# A nanobody interface on a SnoaL-like domain

A phenylalanine on one strand of the target lies where the starting nanobody's CDR1 and CDR3 loops converge. The target is a SnoaL-like domain-containing protein from Actinomycetes, possibly represented here by a single domain. All structures and binding effects described here are computed, not measured.

Target sequence: MSENKRTVERYLDGFRKNDHAQILSCLTDDITWTVYGAFKLSGKQAYDEAIDGPGFIQPPTLDLVRMVEQDDVIMAELTGEARRTDGSVMRMSMAEVFVMRGGLIAERRAWVIELKENDHR

Starting nanobody: EVQLLESGGGEVQPGGSLRLSCAASGFDDGNPLESWYRQAPGKQREWVSVIYSSGGTDYAESVKGRFTISRDNAKNTLYLQMSSLRAEDTAVYYCAKIVIYWQFFDIYWGQGTLVTVKP

Modelled complex:
């Protein structure tokens, strides 16, 4: 497994453990995170502030379906579930692009789709 | 639980100014992202600006230097000060609160307020 893939795996593991230090150690200082159709944020401070949400019961599940790499870019396919504090469950299918620099994540671009019962076509 | 109500839209001449407000109610402690979006007729909704819990801000390139996002925590109200308005700024403007949880998020939307910049 490449160094870049190891970094992305360590980053995802940090989310499963809700380990802020582990997550941030995988990022460049000028990290950008874009979720298309939703939001964009920049920098480690903004990233750290966006990790925890008061409306969710921890931890979520994150399943890495596959990860492919070309040059300094990793594309990852993920699914996951998070339980809200009101008991409802959010299920997601995600496609993510990680642009790597010096073995760290410099740019994260994501397409995130909430799944309903029959949204597996 | 969270309710968002925009106000302050209207018609304005090119080069004019408007201030949009978004009053929030409900429980949103620890919500790191409060944002403005806009949607012009026939186009996809696009991000305009964000303010973080720390007070830091960011803007879409098309509005940098012309729009200013701010927040009054005591009133639980988000603002967008728009200046040097252009025809391309015509859109319905939405405030949003974005609750992020790792790879997951929920977005709470207001109903929108129309801004029309006359040609």
């Amino acid at each position: 497994m490449s160094e870049n893939k190891r970094t992305v795996e360590r980053y995802l593991d940090g989310f499963r453990k809700n380990d802020h230090a582990q997550i941030l150690s995988c990022l460049t200082d000028d990290i950008t995170w874009t979720v298309y159709g939703a939001f964009k944020l920049s920098g480690k401070q903004a990233y750290d502030e966006a990790i925890d949400g008061p409306g969710f019961i921890q931890p979520p599940t994150l399943d890495l379906v596959r990860m492919v790499e070309q040059d300094d870019v990793i594309m990852a396919e993920l699914t996951g579930e998070a339980r809200r504090t009101d008991g409802s469950v959010m299920r997601m299918s995600m496609a993510e692009v990680f642009v790597m620099r010096g073995g760290l994540i410099a740019e994260r671009r994501a397409w995130v789709i909430e799944l309903k019962e029959n949204d597996h076509r | 639980e969270v309710q968002l109500l925009e106000s302050g839209g209207g018609e304005v001449q090119p080069g004019g100014s408007l201030r949009l407000s978004c009053a929030a109610s409900g429980f949103d402690d620890g919500n790191p992202l409060e944002s403005w979006y806009r949607q012009a007729p026939g186009k996809q909704r696009e991000w305009v600006s964000v303010i973080y819990s720390s007070g830091g801000t960011d803007y879409a390139e098309s509005v940098k230097g012309r729009f200013t996002i701010s927040r009054d925590n005591a009133k639980n109200t988000l603002y967008l000060q728009m200046s040097s308005l252009r025809a391309e700024d015509t859109a319905v403007y939405y405030c949003a609160k974005i609750v992020i949880y790792w790879q997951f998020f929920d977005i709470y939307w207001g109903q929108g307020t129309l801004v029309t910049v006359k040609p």

Numbering is sequential along each chain and follows no antibody scheme. Each candidate makes replacements in the binder and is compared with the baseline, the best design up to that point.

## CDR3 and its neighbouring loops

Y101→N, in CDR3, increases predicted affinity and becomes the baseline. The tyrosine lies along a target loop, touching D52, G53, F56, Q58 and P60 and hydrogen bonding to the Q58 backbone. Asparagine stays against target D52 and F56 and bonds to the Q58 side chain, while binder W102 gains a backbone hydrogen bond to target A50. A compact polar residue may let the two backbones fit together better.

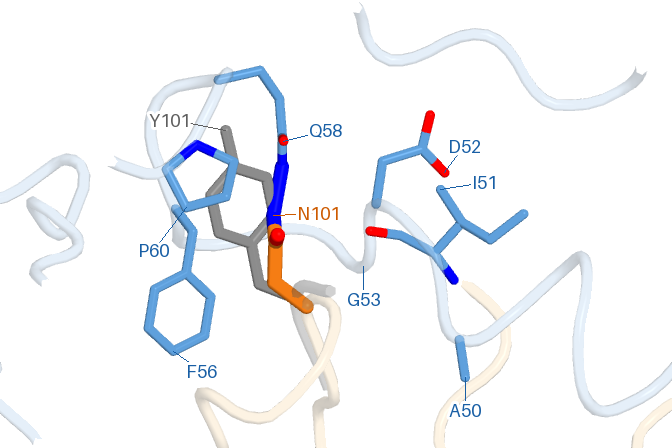
Y101→N near target D52, F56 and Q58, with the old side chain gray, the new one orange and target residues blue. Throughout, dashed lines are the polar contacts of just the one model drawn; the text follows the consensus of the predictions, so the two can differ.

With L33→D in CDR1 and F105→L in CDR3, computed binding goes down sharply, and the baseline stands. Binder L33 normally touches target L41, and F105 covers target V35, A38, F39 and V112. No reliable pose emerges, so the new contacts are unknown. A charge beside leucine or the loss of a ring from a nonpolar patch could each be costly.

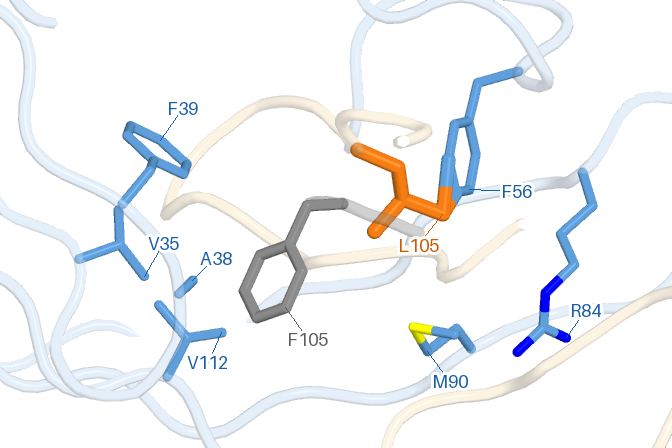
F105→L with target V35, A38, F39 and V112.

The CDR3 pair I100→L and D106→N ranks far lower and is dropped. In the baseline, I100 nestles against target W33, F39 and A50, and D106 forms a salt bridge with target R84. Neutral asparagine cannot preserve that charge pairing, but the candidate cannot be placed with confidence, and neither replacement can be blamed alone.

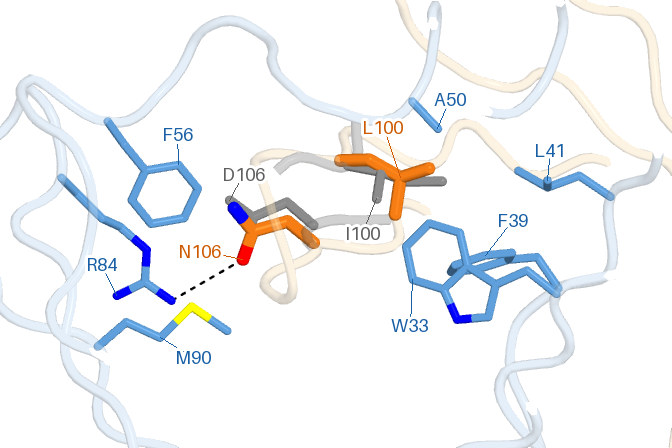
I100→L and D106→N with target W33, F39, A50 and R84.

S53→P in CDR2 with F104→P in CDR3 is expected to reduce affinity and is not retained. Binder position 53 exchanges its hydrogen bond to target E49 for simple contact. Position 104 keeps target F56, P60, A82 and M92 but loses L62, G80, E81 and M90. The hydrogen bonds gained with binder N101 also disappear, suggesting that proline's constrained backbone may disturb the loop.

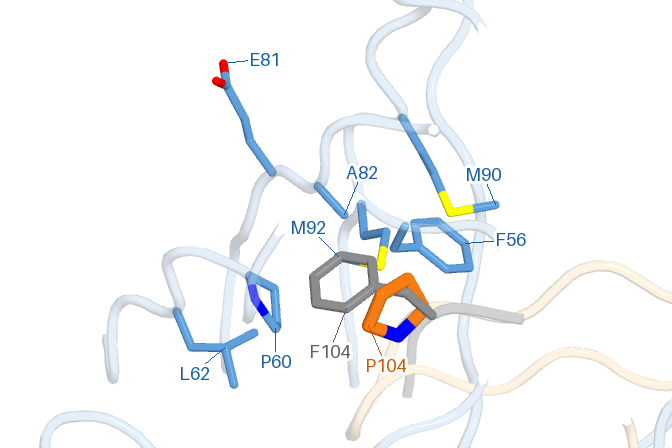
F104→P among target F56, P60, A82 and M92.

## The CDR3 tip and its flanks

For W102→S with Q103→F, predicted affinity is higher, and both enter the baseline. Serine gives up the tryptophan's contacts with target L12, L62 and R108 but retains F15 and the backbone bonds to A50 and I51. Phenylalanine loses the glutamine's hydrogen bond to target E96, yet adds L12, F15 and L62 to its contacts with M94, E96 and R108. The pair appears to hand a largely hydrophobic pocket from one binder position to the next.

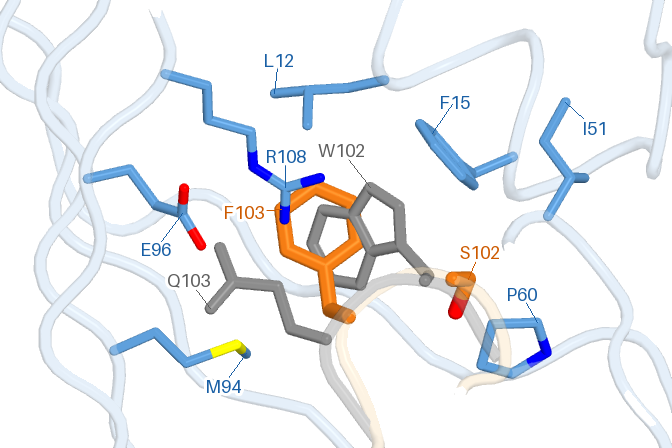
W102→S and Q103→F with target L12, F15, M94, E96 and R108.

Computed binding goes down with I98→M and S102→Q, so neither is kept. Methionine touches target F39 as isoleucine does. Glutamine preserves the backbone bonds, reaches target P60 and hydrogen bonds to the F15 backbone. Although binder L33 loses target F39, the contacts do not clearly explain the decline.

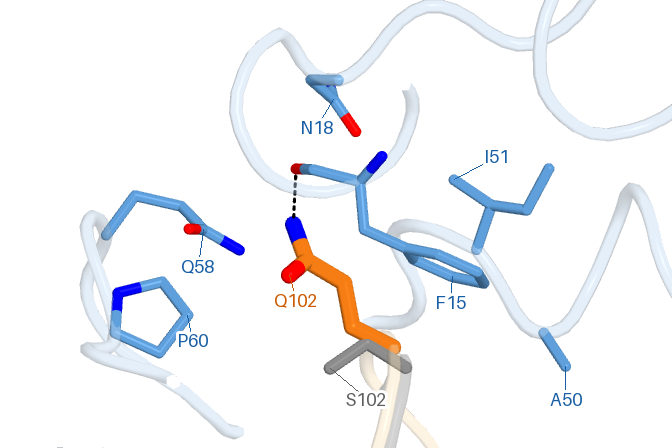
S102→Q near target F15, A50, I51 and P60.

The candidate carrying N101→W and F103→V ranks lower and is set aside. Tryptophan spreads along the target loop but lacks asparagine's bonds to the G53 backbone and Q58 side chain. Valine retains target L62, M94 and R108 while losing L12, F15 and E96. An underfilled pocket, altered hydrogen bonding or both may be responsible.

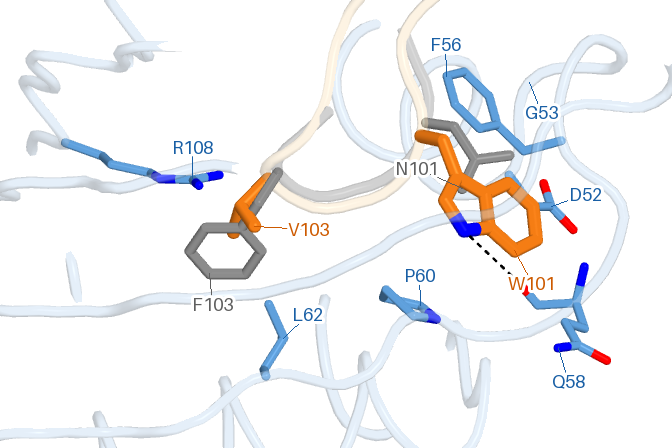
N101→W and F103→V with target F56, Q58, L62 and R108.

Predicted affinity decreases with Y52→T in CDR2 and I100→L, leaving the baseline unchanged. Threonine keeps target A46 but no longer reaches L41. Leucine has the same partners as isoleucine, although neighbouring binder N101 loses its contact with target D52 and its bond to G53. Different branching at position 100 might shift the loop, but its effect is not isolated.

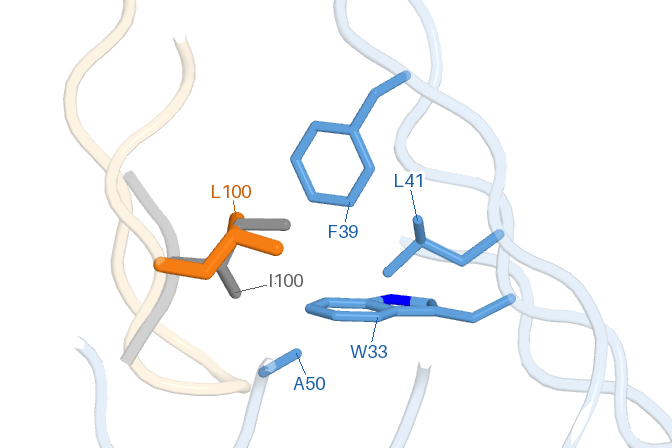
I100→L beside target W33, F39, L41 and A50.

Combining N101→Y with F105→Y lowers predicted affinity, and the pair is discarded. Tyrosine at 101 adds contact with target P60 and A82 but forfeits the hydrogen bonds to G53 and Q58. Tyrosine at 105 covers the same patch as phenylalanine. Given the earlier comparison at position 101, the reversion there is the likelier cause.

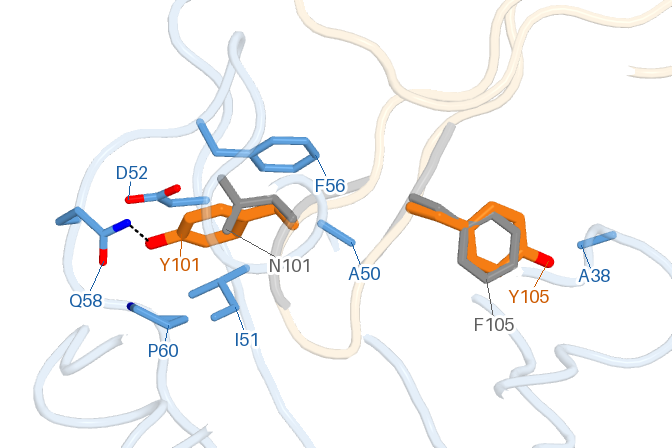
N101→Y and F105→Y with target A38, D52, F56 and Q58.

Combining F104→A with F105→Y raises predicted affinity and sets a new baseline. Alanine retains target F56, M90 and M92 while relinquishing P60, L62, G80, E81 and A82, and position 105 keeps its partners. Binder S102 gains a hydrogen bond to the target I51 backbone, and binder F103 reaches target M92. Less bulk at 104 may help its neighbours settle, though the tyrosine could also contribute.

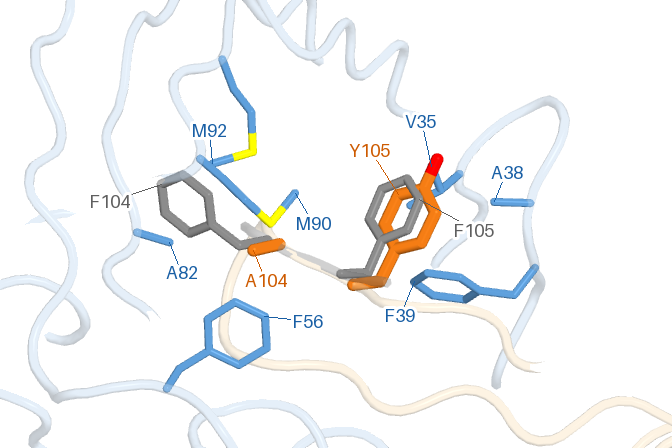
F104→A and F105→Y with target V35, F39, F56, M90 and M92.

## Charged residues of the site

S53→I, in CDR2, ranks lower, so serine stays. Isoleucine rests against target E49 but cannot reproduce serine's hydrogen bond, and binder N31 also loses touch with that glutamate. A bulky nonpolar group probably suits this acidic spot on the helix poorly.

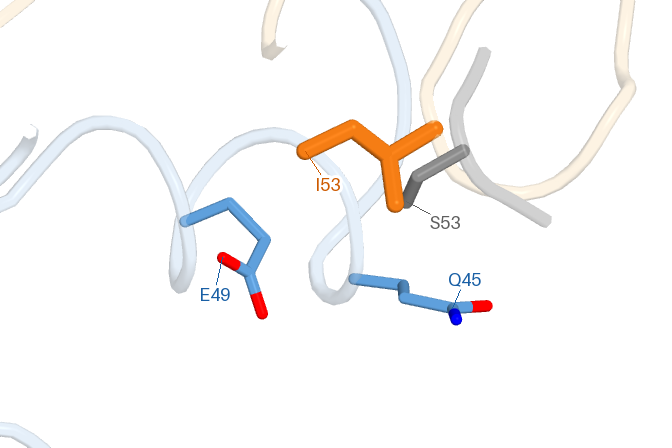
S53→I beside target Q45 and E49.

D106→E, in CDR3, is expected to reduce affinity and is not adopted here. Both acids form a salt bridge with target R84, and no other contact changes, so the contacts leave this result unexplained.

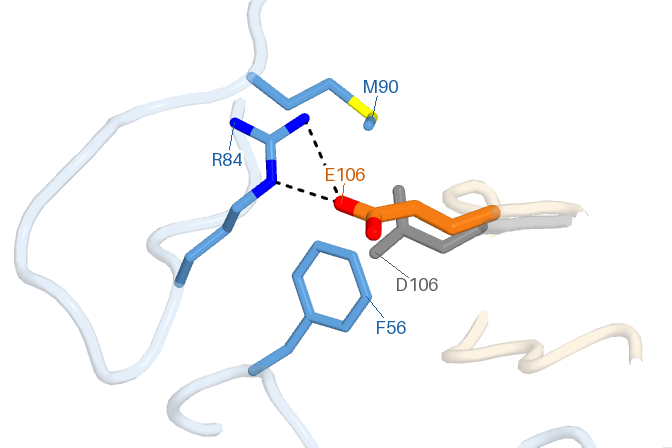
D106→E with target F56, R84 and M90.

## CDR1, CDR2 and their interplay with CDR3

Computed binding goes down with L33→I, and leucine remains. Isoleucine keeps target L41 but loses F39. Binder N31 also parts from target E49, and binder Y52 loses its bond to the target S42 backbone. Since both side chains are hydrophobic, shape is the likelier issue, perhaps the branch close to the backbone.

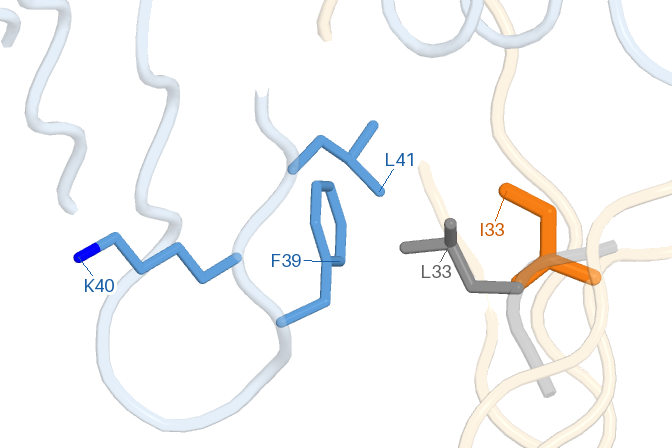
L33→I near target F39, K40 and L41.

N31→S in CDR1 with Y52→V in CDR2 gives lower predicted affinity, and the baseline holds. Serine loses asparagine's contact with target E49. Valine touches target A46 and E49 but gives up L41 and the S42 backbone bond. Framework residues Y37 and W47 gain contacts with target A38 and K40, respectively, apparently without making up the difference.

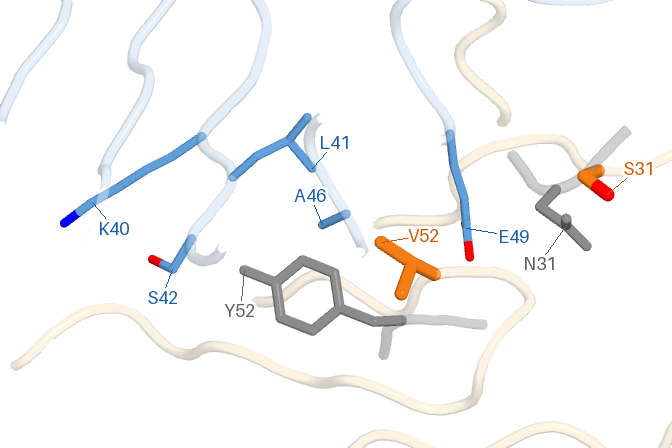
Y52→V and N31→S with target L41, S42, A46 and E49.

With N101→G and S102→W in CDR3, predicted affinity decreases steeply, and both are rejected. Glycine only grazes the target, losing the bonds to G53 and Q58. Tryptophan makes broad contact and bonds to target N18, but loses the backbone pairing with A50 and serine's additional bond to I51. Added surface seems a poor substitute for these bonds, and glycine may also loosen the loop.

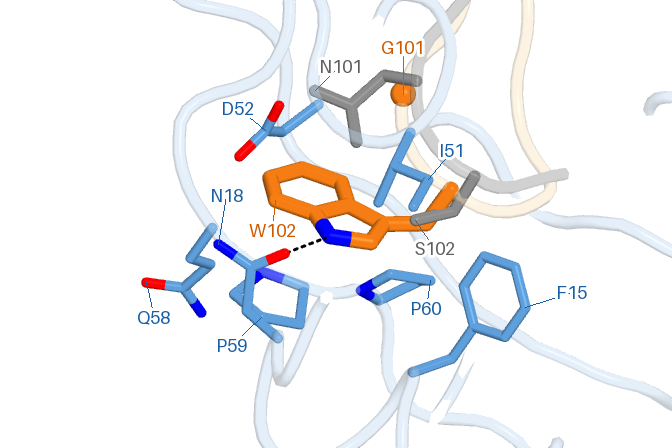
S102→W and N101→G with target F15, N18, I51 and Q58.

The CDR1 candidate D29→Y with L33→I ranks lower and goes no further. Tyrosine lies against target P54 and G55, where aspartate only skims P54. Isoleucine, however, loses target F39 and scarcely reaches L41. The result resembles that of L33→I alone, so the tyrosine need not be at fault.

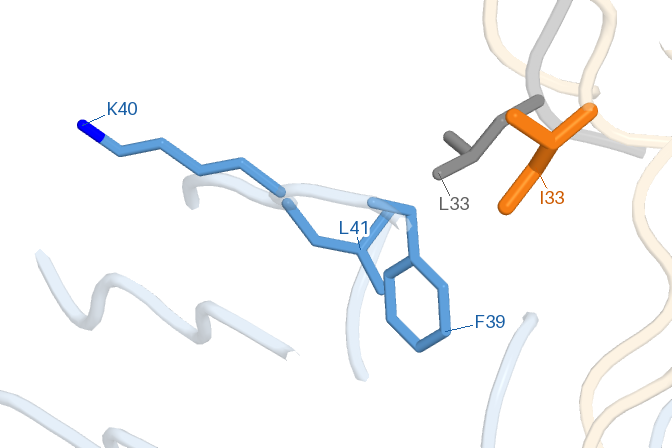
L33→I alongside target F39, K40 and L41.

Together, N31→S, E34→M, Y52→V and I98→L are expected to enhance affinity, and all join the baseline. As before, S31 lacks a steady partner, and V52 touches target A46 and E49. Position 98 keeps target F39, while framework W47 now lies against target A38, F39 and K40. Because N31→S with Y52→V ranks lower on the same baseline, E34→M, I98→L or both make the difference. Binder position 34 has no lasting target contact in either form, so any effect there is presumably indirect.

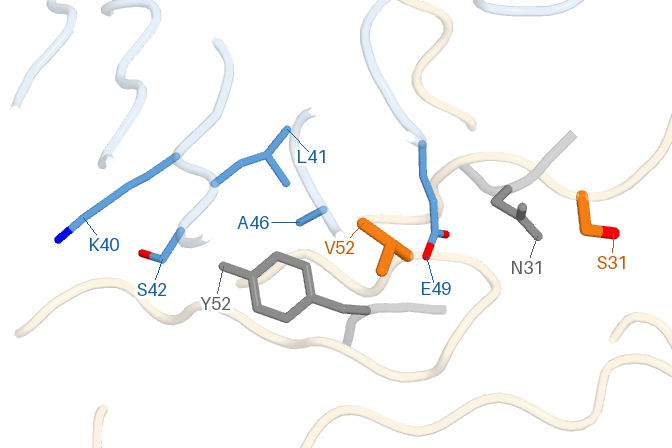
Y52→V and N31→S near target K40, L41, A46 and E49.

With L33→H and D106→E, computed binding goes up, and both are kept. Histidine trades leucine's contacts with target L41 and A50 for contact with E49 and a hydrogen bond to its backbone. Glutamate preserves the salt bridge to target R84 and also touches F56 and M90. Binder S53 loses its side-chain bond to target E49, so that bond appears dispensable here. Since D106→E alone ranks lower on an earlier baseline, the gain may come from histidine or depend on the changed surroundings.

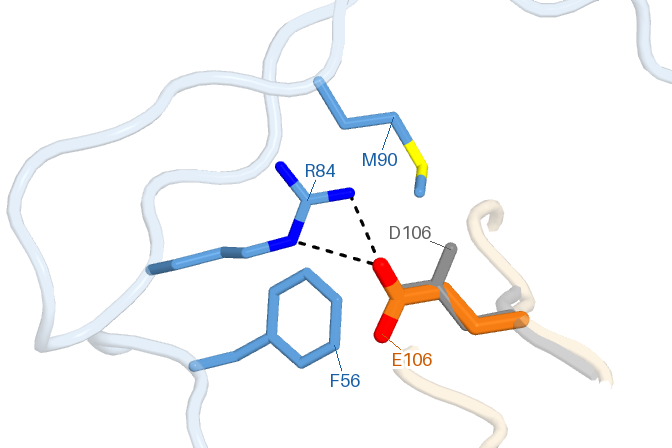
D106→E beside target F56, R84 and M90.

## The whole interface

This last candidate is the best overall, ranking far higher than the starting nanobody, with a confidently predicted interface.

Final nanobody: EVQLLESGGGEVQPGGSLRLSCAASGFDDGSPHMSWYRQAPGKQREWVSVIVSSGGTDYAESVKGRFTISRDNAKNTLYLQMSSLRAEDTAVYYCAKLVINSFAYEIYWGQGTLVTVKP

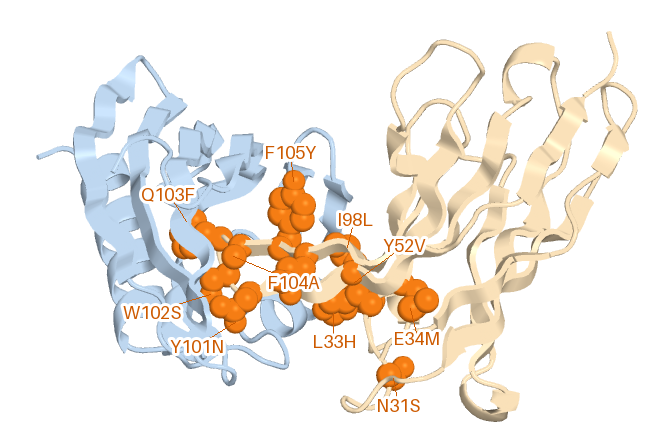
The final complex, with the target pale blue, the binder pale orange and side chains that differ from the start as orange spheres.

The predictions favor a CDR3 that combines hydrophobic anchors with small residues. Binder I100 sits against target W33, F39 and A50, F103 fills the pocket around target L12, F15, L62 and M94, and an aromatic ring at 105 covers target V35, A38, F39 and V112. Between them, compact polar N101 and S102 hydrogen bond to target A50, I51, G53 and Q58, and alanine suffices at 104. An acid at 106 pairs with target R84, its preferred length possibly depending on context.

Outside CDR3, the favored design offers polar H33, S53 and S54 to target E49 and lays framework Y37 and W47 along the target strand bearing F39. The predictions argue against isoleucine at binder position 33 or 53 and tyrosine at 101. Less directly, from paired replacements, they caution against aspartate at 33, leucine at 100, glycine or tryptophan at 101, bulk at 102, a small side chain at 103, proline at 53 or 104, and loss of the ring at 105 or the charge at 106.